Student: The target is the CXXX repeat peptide modification system protein from Bacillota: MKEVGTLTQEECSHIEELLEKKIALENLLKILSERQKIYKKVNRDYKNIVEEYEKWWRDTSEKYMWESTENSFWSIDFKSRKVYLVDE

The starting nanobody, numbered sequentially along its chain, is: QVQLQESGGGLVQAGGSLRLSCTTSGFTSRIKVISWFRQAPGEEREFVGAIKTSDGSTDYADSVKGRFTISRDNAKNTFYLQMNSLKTEDTAVYYCAARVLVPNLDGYRVSFHYWGQGTQVTVSS

Computed backbone of the complex, before any changes:
């Protein structure tokens, strides 16, 4: 894997928070019945978080213009805040 | 978030065996790859091997092929590194790392890496 950039602390903390919220809401939706009133609120919150998550990736990749290839991934290392290009 | 904790390190004589454990917690169902790395003092972190959670396929660095084996517990939260025929040059802090894939609607290919704190392995002659 190849290092292609480094995130600011604010950028890295932001995506980590969005990821945690996204996964938490996904897990909650798996156990809630669609008939429960709370389901609609949780689903709305989930859709908002997904939009913020997608926006973060879009904005950050456009800011930094990281190298990409057809069969590779951008990978964030939360310990170092580094971004890697990882081959599949 | 994914949390990783290594255990099972210690002192062992050359030619001996040791089994390391990596216990995972958090959103572990999204882990695609568990990897082992090692770092000797003054050296860069070195890839040891990896296991894909989808099918159990493994890959190893040339320096450990045939001696080290990665496996997964049937209870699913623990991954093992079985180290056989240990050499003094295997002395290092061993880390497990998780690569987590999260779908992205805009089609970006993205993932995240999480690291454990490490466990010391010392091989004496």
């Amino acid at each position: 894997m190849k290092e292609v950039g480094t995130l600011t602390q604010e950028e890295c903390s932001h995506i980590e928070e969005l990821l945690e919220k996204k996964i938490a809401l996904e897990n909650l939706l798996k156990i809630l019945s669609e008939r429960q009133k709370i389901y609609k609120k949780v689903n709305r919150d989930y859709k908002n978080i997904v939009e913020e998550y997608e926006k973060w990736w879009r904005d950050t990749s456009e800011k930094y213009m990281w190298e990409s290839t057809e069969n590779s991934f951008w990978s964030i290392d939360f310990k170092s805040r580094k971004v890697y290009l990882v081959d599949e | 978030q994914v949390q990783l904790q290594e255990s099972g390190g210690g002192l062992v004589q050359a030619g001996g065996s040791l089994r390391l454990s990596c216990t995972t917690s958090g959103f572990t169902s999204r882990i695609k790859v568990i990897s082992w790395f090692r770092q000797a003092p003054g050296e860069e972190r070195e890839f040891v091997g990896a296991i894909k959670t989808s099918d159990g396929s493994t890959d190893y660095a040339d320096s450990v092929k045939g001696r080290f084996t990665i496996s997964r517990d049937n209870a699913k939260n623990t991954f093992y590194l079985q180290m056989n025929s240990l050499k003094t040059e295997d002395t290092a802090v061993y880390y497990c790392a998780a690569r987590v894939l999260v779908p992205n609607l805009d089609g970006y290919r993205v993932s995240f890496h999480y690291w454990g704190q490490g466990t010391q392995v010392t091989v004496s002659s």

Tutor: Every structure and change in binding discussed here is predicted, not measured.

Student: How would you characterise the binding outcome of the nanobody swap R99L?

Tutor: Predicted binding is greatly impaired. R99, in the binder's CDR3 loop, only grazes target F73, S75 and V86. Leucine might seem suited to that largely nonpolar patch, yet the variant has no reliable bound structure, and the old contacts don't explain why. The starting design remains the template, the best so far.

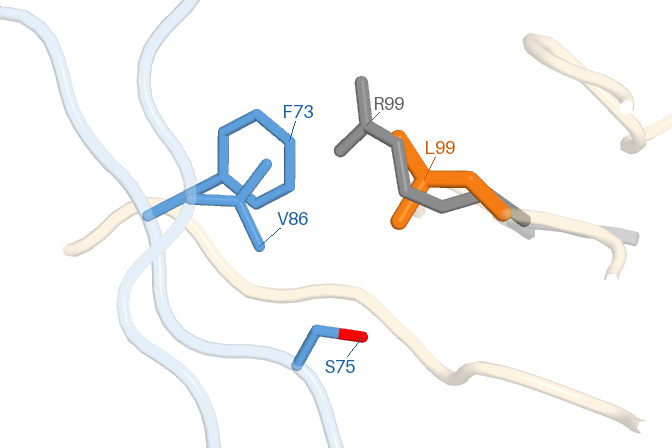
R99L is shown with the old side chain in gray, the new one in orange, and target F73, S75 and V86 in blue. Each close-up shows one of several predicted models, with close polar atoms joined by dashes; the text counts only contacts that most of the models share.

Student: Is the F27V+R99N+S111D variant predicted to bind more strongly?

Tutor: No, it is predicted to bind far more weakly, so the template stays. Binder F27 in CDR1 rests against target I23, while S111 in CDR3 pairs its backbone with target W74 and I76 and hydrogen-bonds to S75. A charged aspartate may fit that close pairing poorly, but this trial cannot separate the three swaps.

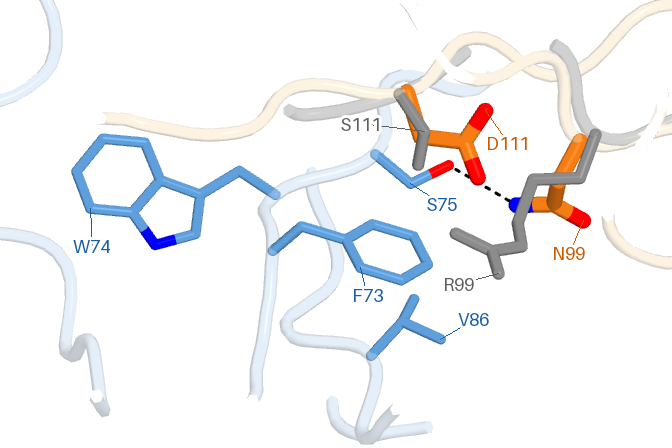
S111D and R99N are shown with target F73, W74, S75 and V86.

Student: Does binding survive L101F+Y108G+S111Y intact?

Tutor: No, modelled binding weakens sharply, and the swaps are dropped. In the template's CDR3, L101 touches target F73, and Y108 lies against target W57, R58 and W74. Glycine removes that tyrosine ring and loosens the backbone, while tyrosine at 111 could crowd the target strand. Any of the swaps may contribute.

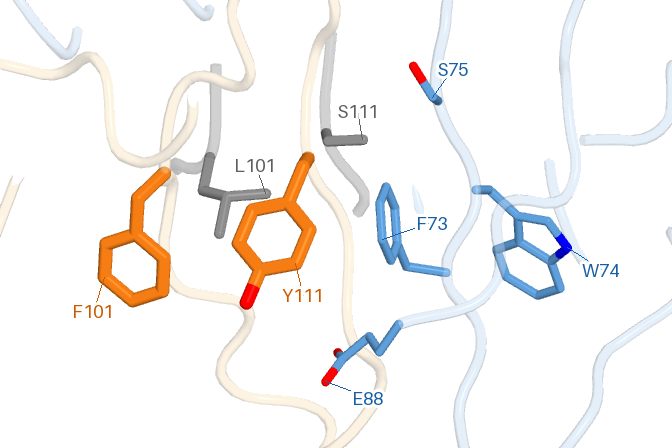
S111Y and L101F appear beside target F73, W74, S75 and E88.

Student: Would you estimate that R99L+D106A+H113F improves, impairs or maintains binding?

Tutor: It improves predicted binding and becomes the template. All three swaps lie in CDR3. F113 gives up histidine's hydrogen bonds to target S75 and F78, keeps the backbone bond to I76, and spreads over M1, S75, I76, D77 and Y84. L99 now settles against target M1, S75 and V86. D106A sacrifices a salt bridge to target R58 but removes a negative charge beside target E54.

Elsewhere, binder K32 and S111 gain contact with target F73, while contacts with target E20 and I23 fall away. Better nonpolar packing and less repulsion could explain the gain, though no swap can be credited individually. Since R99L alone fares badly, its surroundings appear to matter.

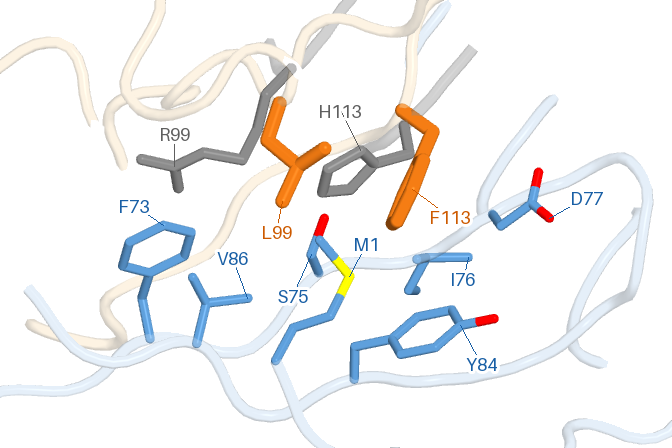
H113F and R99L are shown with target M1, F73, S75, I76, D77, Y84 and V86.

Student: Does the F27Y+K52E+F112V variant still hold onto the target as well as before?

Tutor: No, it is expected to hold on far less well, and the template stands. Binder F112 in CDR3 fills a hydrophobic pocket of target I15, L19, Y53, W57, I76 and F78, which valine may underfill. K52 in CDR2 meets target E88 and the backbone of D87, so glutamate could be repelled there. F27 merely brushes target K30. The effects are not isolated.

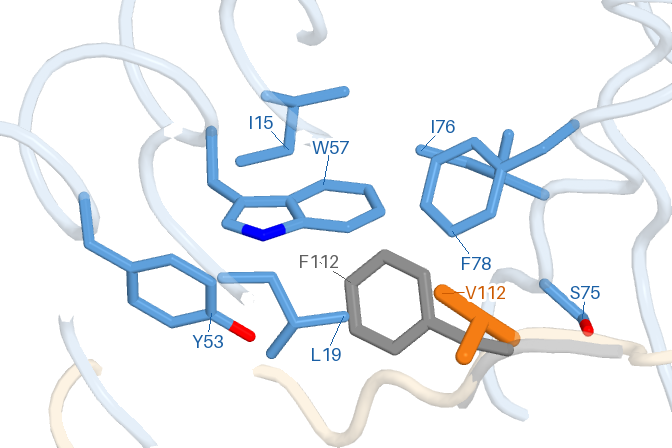
F112V is shown among target I15, L19, Y53, W57, S75, I76 and F78.

Student: Is the F113L variant going to bind worse?

Tutor: Yes, far worse in the prediction, so F113 stays. Its ring covers target M1, S75, I76, D77 and Y84, whereas the leucine variant cannot be placed with confidence. Hydrophobicity alone seems insufficient, and this surface probably favors a broad, flat ring.

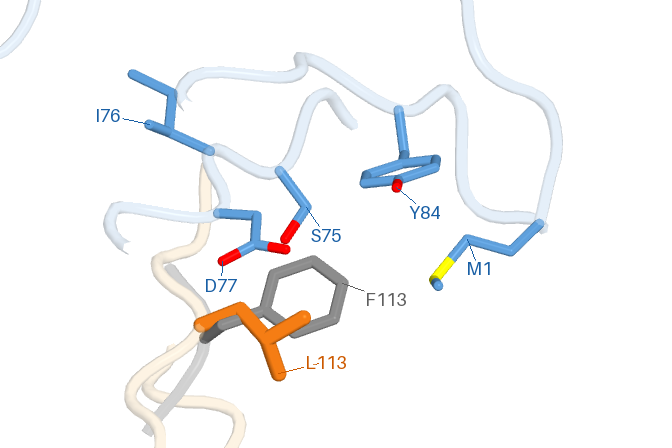
F113L appears with target M1, S75, I76, D77 and Y84.

Student: What is the binding outcome of V33F?

Tutor: Computed binding is severely impaired, and valine is kept. Binder V33 in CDR1 sits just within reach of target M1, F73 and V86. A light contact need not mean spare room: phenylalanine may collide with the target or disturb the binder's loops, although there is no dependable complex to confirm either.

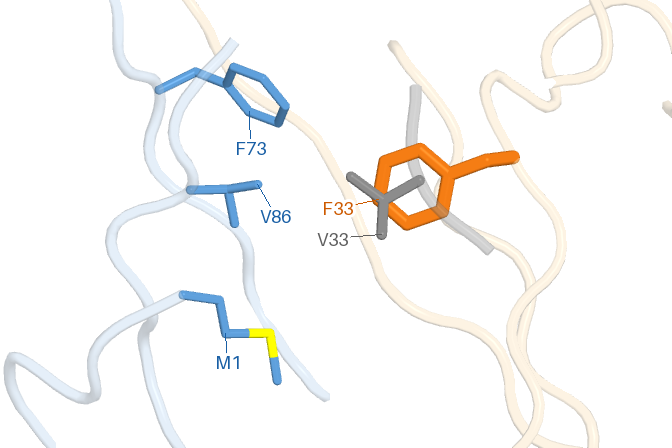
V33F is shown near target M1, F73 and V86.

Student: Is R109A predicted to strengthen binding?

Tutor: No, predicted binding is much weaker, so the template is unchanged. R109 in CDR3 leans on target F73, forms a salt bridge with E88 and pairs its backbone with W74. Alanine could still make backbone bonds, which suggests that the long side chain's packing, its charge or both are important.

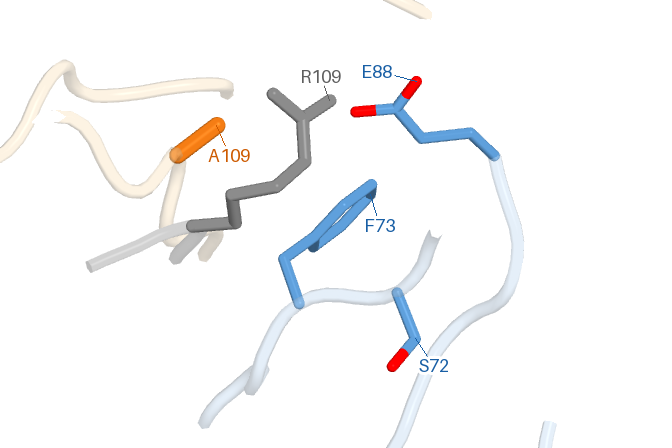
R109A is shown with target S72, F73 and E88.

Student: Does binding come through F112I intact?

Tutor: Yes, predicted binding is about the same, and the template keeps F112. Isoleucine retains target L19 and F78 but loses the ring's packing against I15, Y53, W57 and I76. The pocket apparently tolerates another sizeable hydrophobic residue, even with reduced contact.

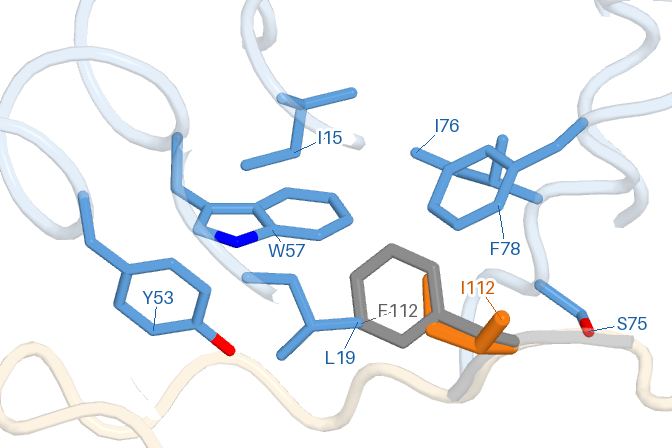
F112I appears among target I15, L19, Y53, W57, S75, I76 and F78.

Student: Is F27T likely to improve, impair or maintain binding?

Tutor: It is predicted to improve binding and joins the template. In CDR1, F27 only skims target K30, and T27 makes no lasting contact, while binder L101 gains contact with target F73. Replacing a little-used aromatic with a small polar residue may help the loops settle, but the local contacts don't explain the gain.

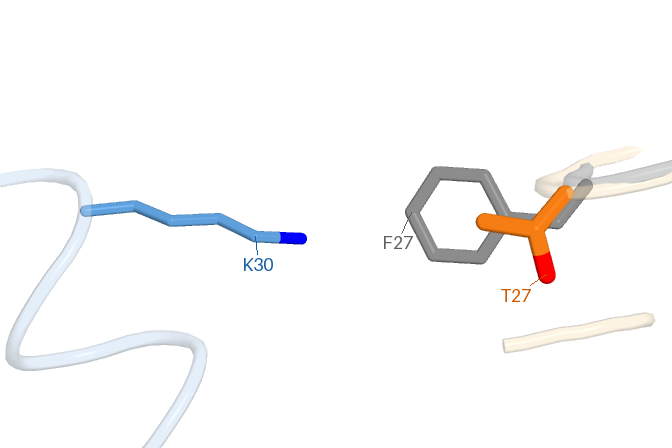
F27T is shown with target K30.

Student: With N104S, does the binder hold on as well as before?

Tutor: Yes, and even better in the prediction, so S104 is carried forward. N104 in CDR3 hardly reaches target Y53 and E54, whereas serine hydrogen-bonds to E54. Its short side chain may place a donor well for that acidic helix residue. Binder F47, K52 and Y108 also gain contacts with target M1, D87 and W57 respectively, while L101 loses target F73.

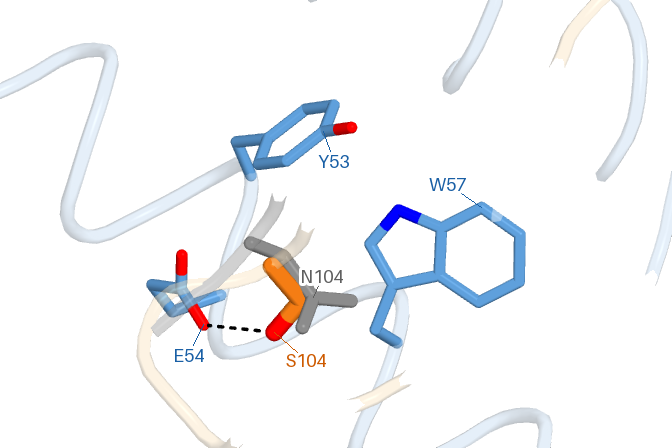
N104S appears beside target Y53, E54 and W57.

Student: Is V102I+S111V+F113L going to bind the target worse?

Tutor: Yes, it is modelled as far worse and is set aside. V102 in CDR3 touches target L19 and bonds to Y53 through its backbone. Valine at 111 removes a hydroxyl where serine hydrogen-bonds to target S75, and leucine at 113 removes the ring against target M1 and Y84. F113L alone hurts an earlier template, so this trial says little about the other swaps.

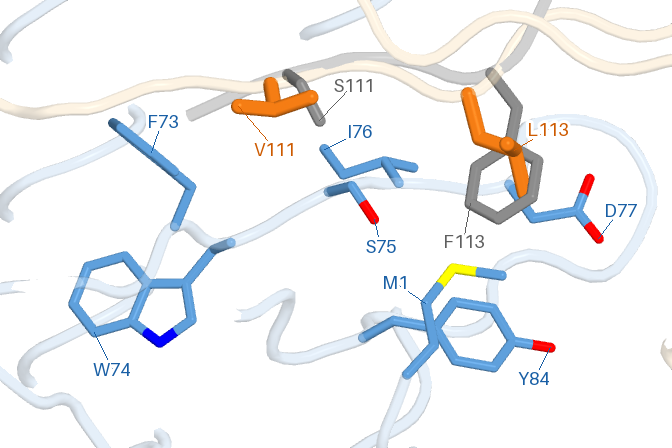
F113L and S111V are shown with target M1, F73, W74, S75, I76, D77 and Y84.

Student: How would you characterise binding after V33L+R109H+V110F?

Tutor: It is predicted to be heavily impaired, leaving the template as it is. Histidine is shorter than R109 and mostly neutral, so it probably loses the salt bridge to target E88. The other swaps add bulk where binder V110 in CDR3 meets target W57 and where V33 approaches target F73 and V86. Their separate effects are unknown.

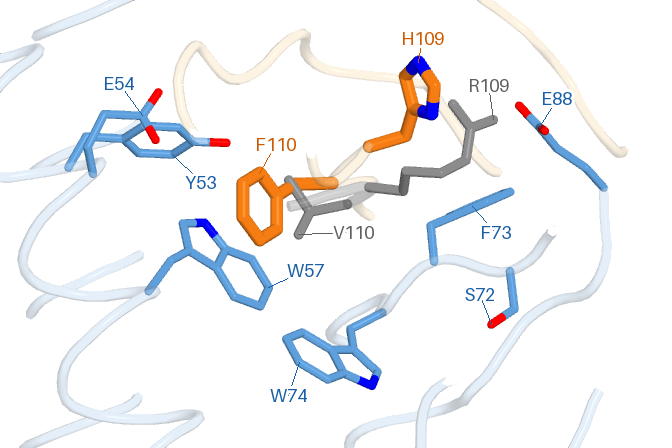
R109H and V110F appear with target Y53, E54, W57, S72, F73, W74 and E88.

Student: Is the L105Y+S111D+F112T variant predicted to bind more tightly?

Tutor: No, it is expected to bind much more weakly and is not kept. L105 in CDR3 lies along the target helix at V50 and E54, where tyrosine may be too large. Aspartate brings charge to the strand pairing at 111, and threonine puts a small polar group in F112's hydrophobic pocket. Each is a plausible cause.

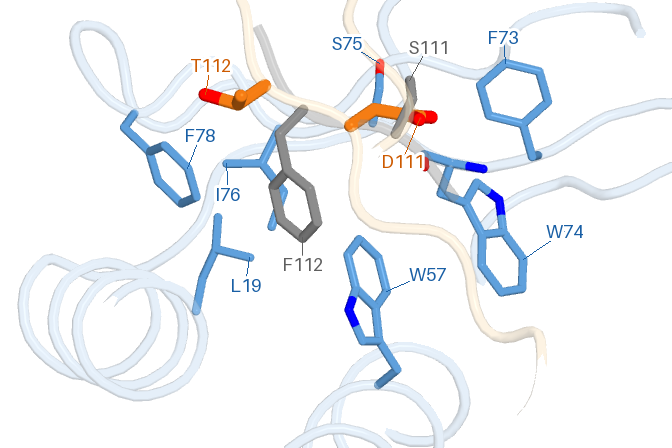
F112T and S111D are shown with target L19, W57, F73, W74, S75, I76 and F78.

Student: Does binding survive V110Y intact?

Tutor: No, computed binding weakens greatly, so valine stays. Tyrosine keeps the contact with target W57 and adds W74. However, binder Y108 loses its packing against W57, and hydrogen bonds from binder A106 to target E54 and from K52 to target E88 disappear. The larger ring seems to gain contact at the expense of other interactions.

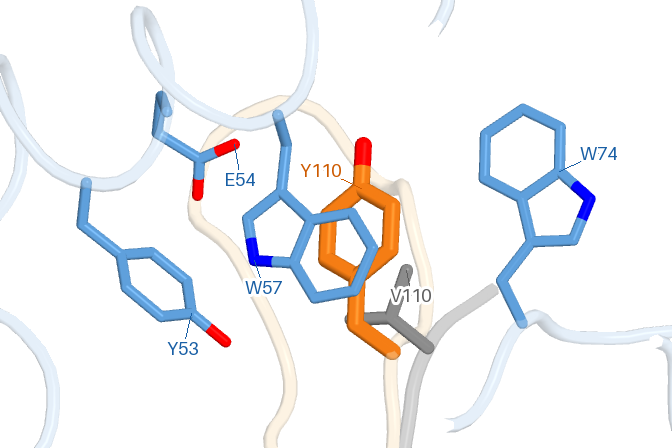
V110Y is shown beside target Y53, E54, W57 and W74.

Student: What is your estimate for A50L: improved, impaired or maintained binding?

Tutor: Improved, according to the prediction, and L50 enters the template. Both alanine and leucine at this CDR2 position make only glancing contact with target M1, so the contacts don't account for it. Leucine might fill space within the binder next to that methionine.

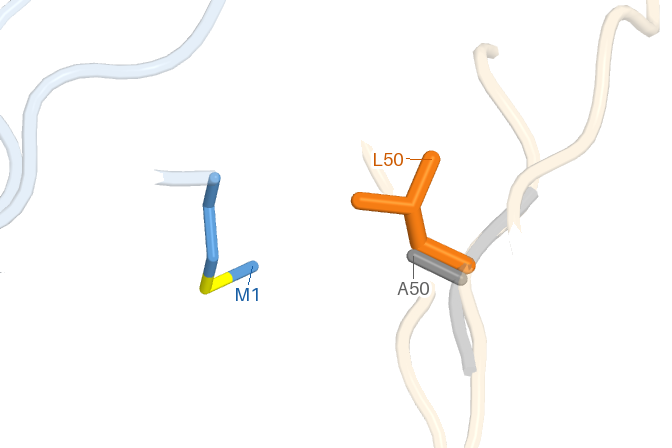
A50L is shown with target M1.

Student: Does the L50T variant still hold onto the target as well?

Tutor: No, it is predicted to hold on less well, and leucine remains. Threonine also just grazes target M1, so again the contacts offer no explanation. Leucine outperforming both alanine and threonine suggests a preference for a larger nonpolar side chain.

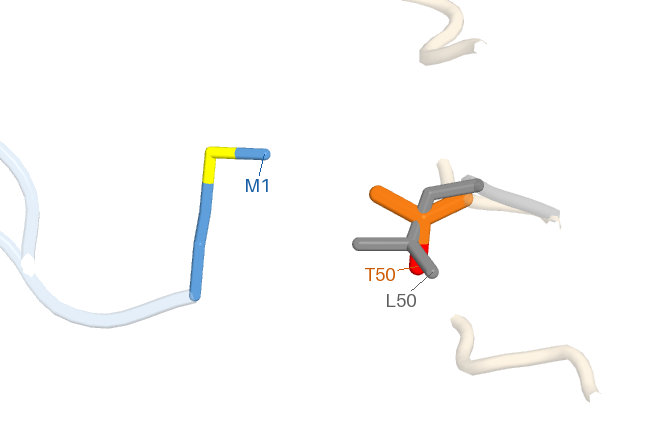
L50T appears with target M1.

Student: Which design is best overall?

Tutor: The one carrying F27T+A50L+R99L+N104S+D106A+H113F, which has a confidently modelled interface and is predicted to bind far better than the start. Its sequence is: QVQLQESGGGLVQAGGSLRLSCTTSGTTSRIKVISWFRQAPGEEREFVGLIKTSDGSTDYADSVKGRFTISRDNAKNTFYLQMNSLKTEDTAVYYCAALVLVPSLAGYRVSFFYWGQGTQVTVSS

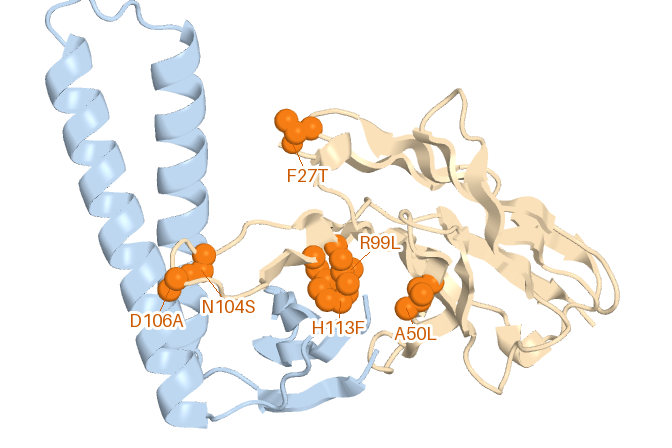
The whole final complex is shown with the target in pale blue, the binder in pale orange, and side chains that differ from the start as orange spheres.

Student: What does this target want from a binder?

Tutor: The predictions favor a CDR3 whose residues 109, 111 and 113 pair their backbones with the target strand at W74 and I76. Along that stretch, they favor arginine at 109, compact valine at 110, a sizeable hydrophobic residue at 112, either phenylalanine or isoleucine, and phenylalanine at 113. Serine looks well suited to 111, though it is never swapped alone.

Against the target helix, they favor serine at 104 bonding to E54, with binder L105 and Y108 supplying packing. Leucine at 99 and alanine at 106 are supported only together with F113. Outside CDR3, threonine at 27 and leucine at 50 help despite little direct contact.

They argue most directly against phenylalanine at 33, alanine at 109, tyrosine at 110 and leucine at 113. With less certainty, because the swaps come in groups, they also disfavor acidic residues at 52 or 111, glycine at 108, and small or polar side chains at 112.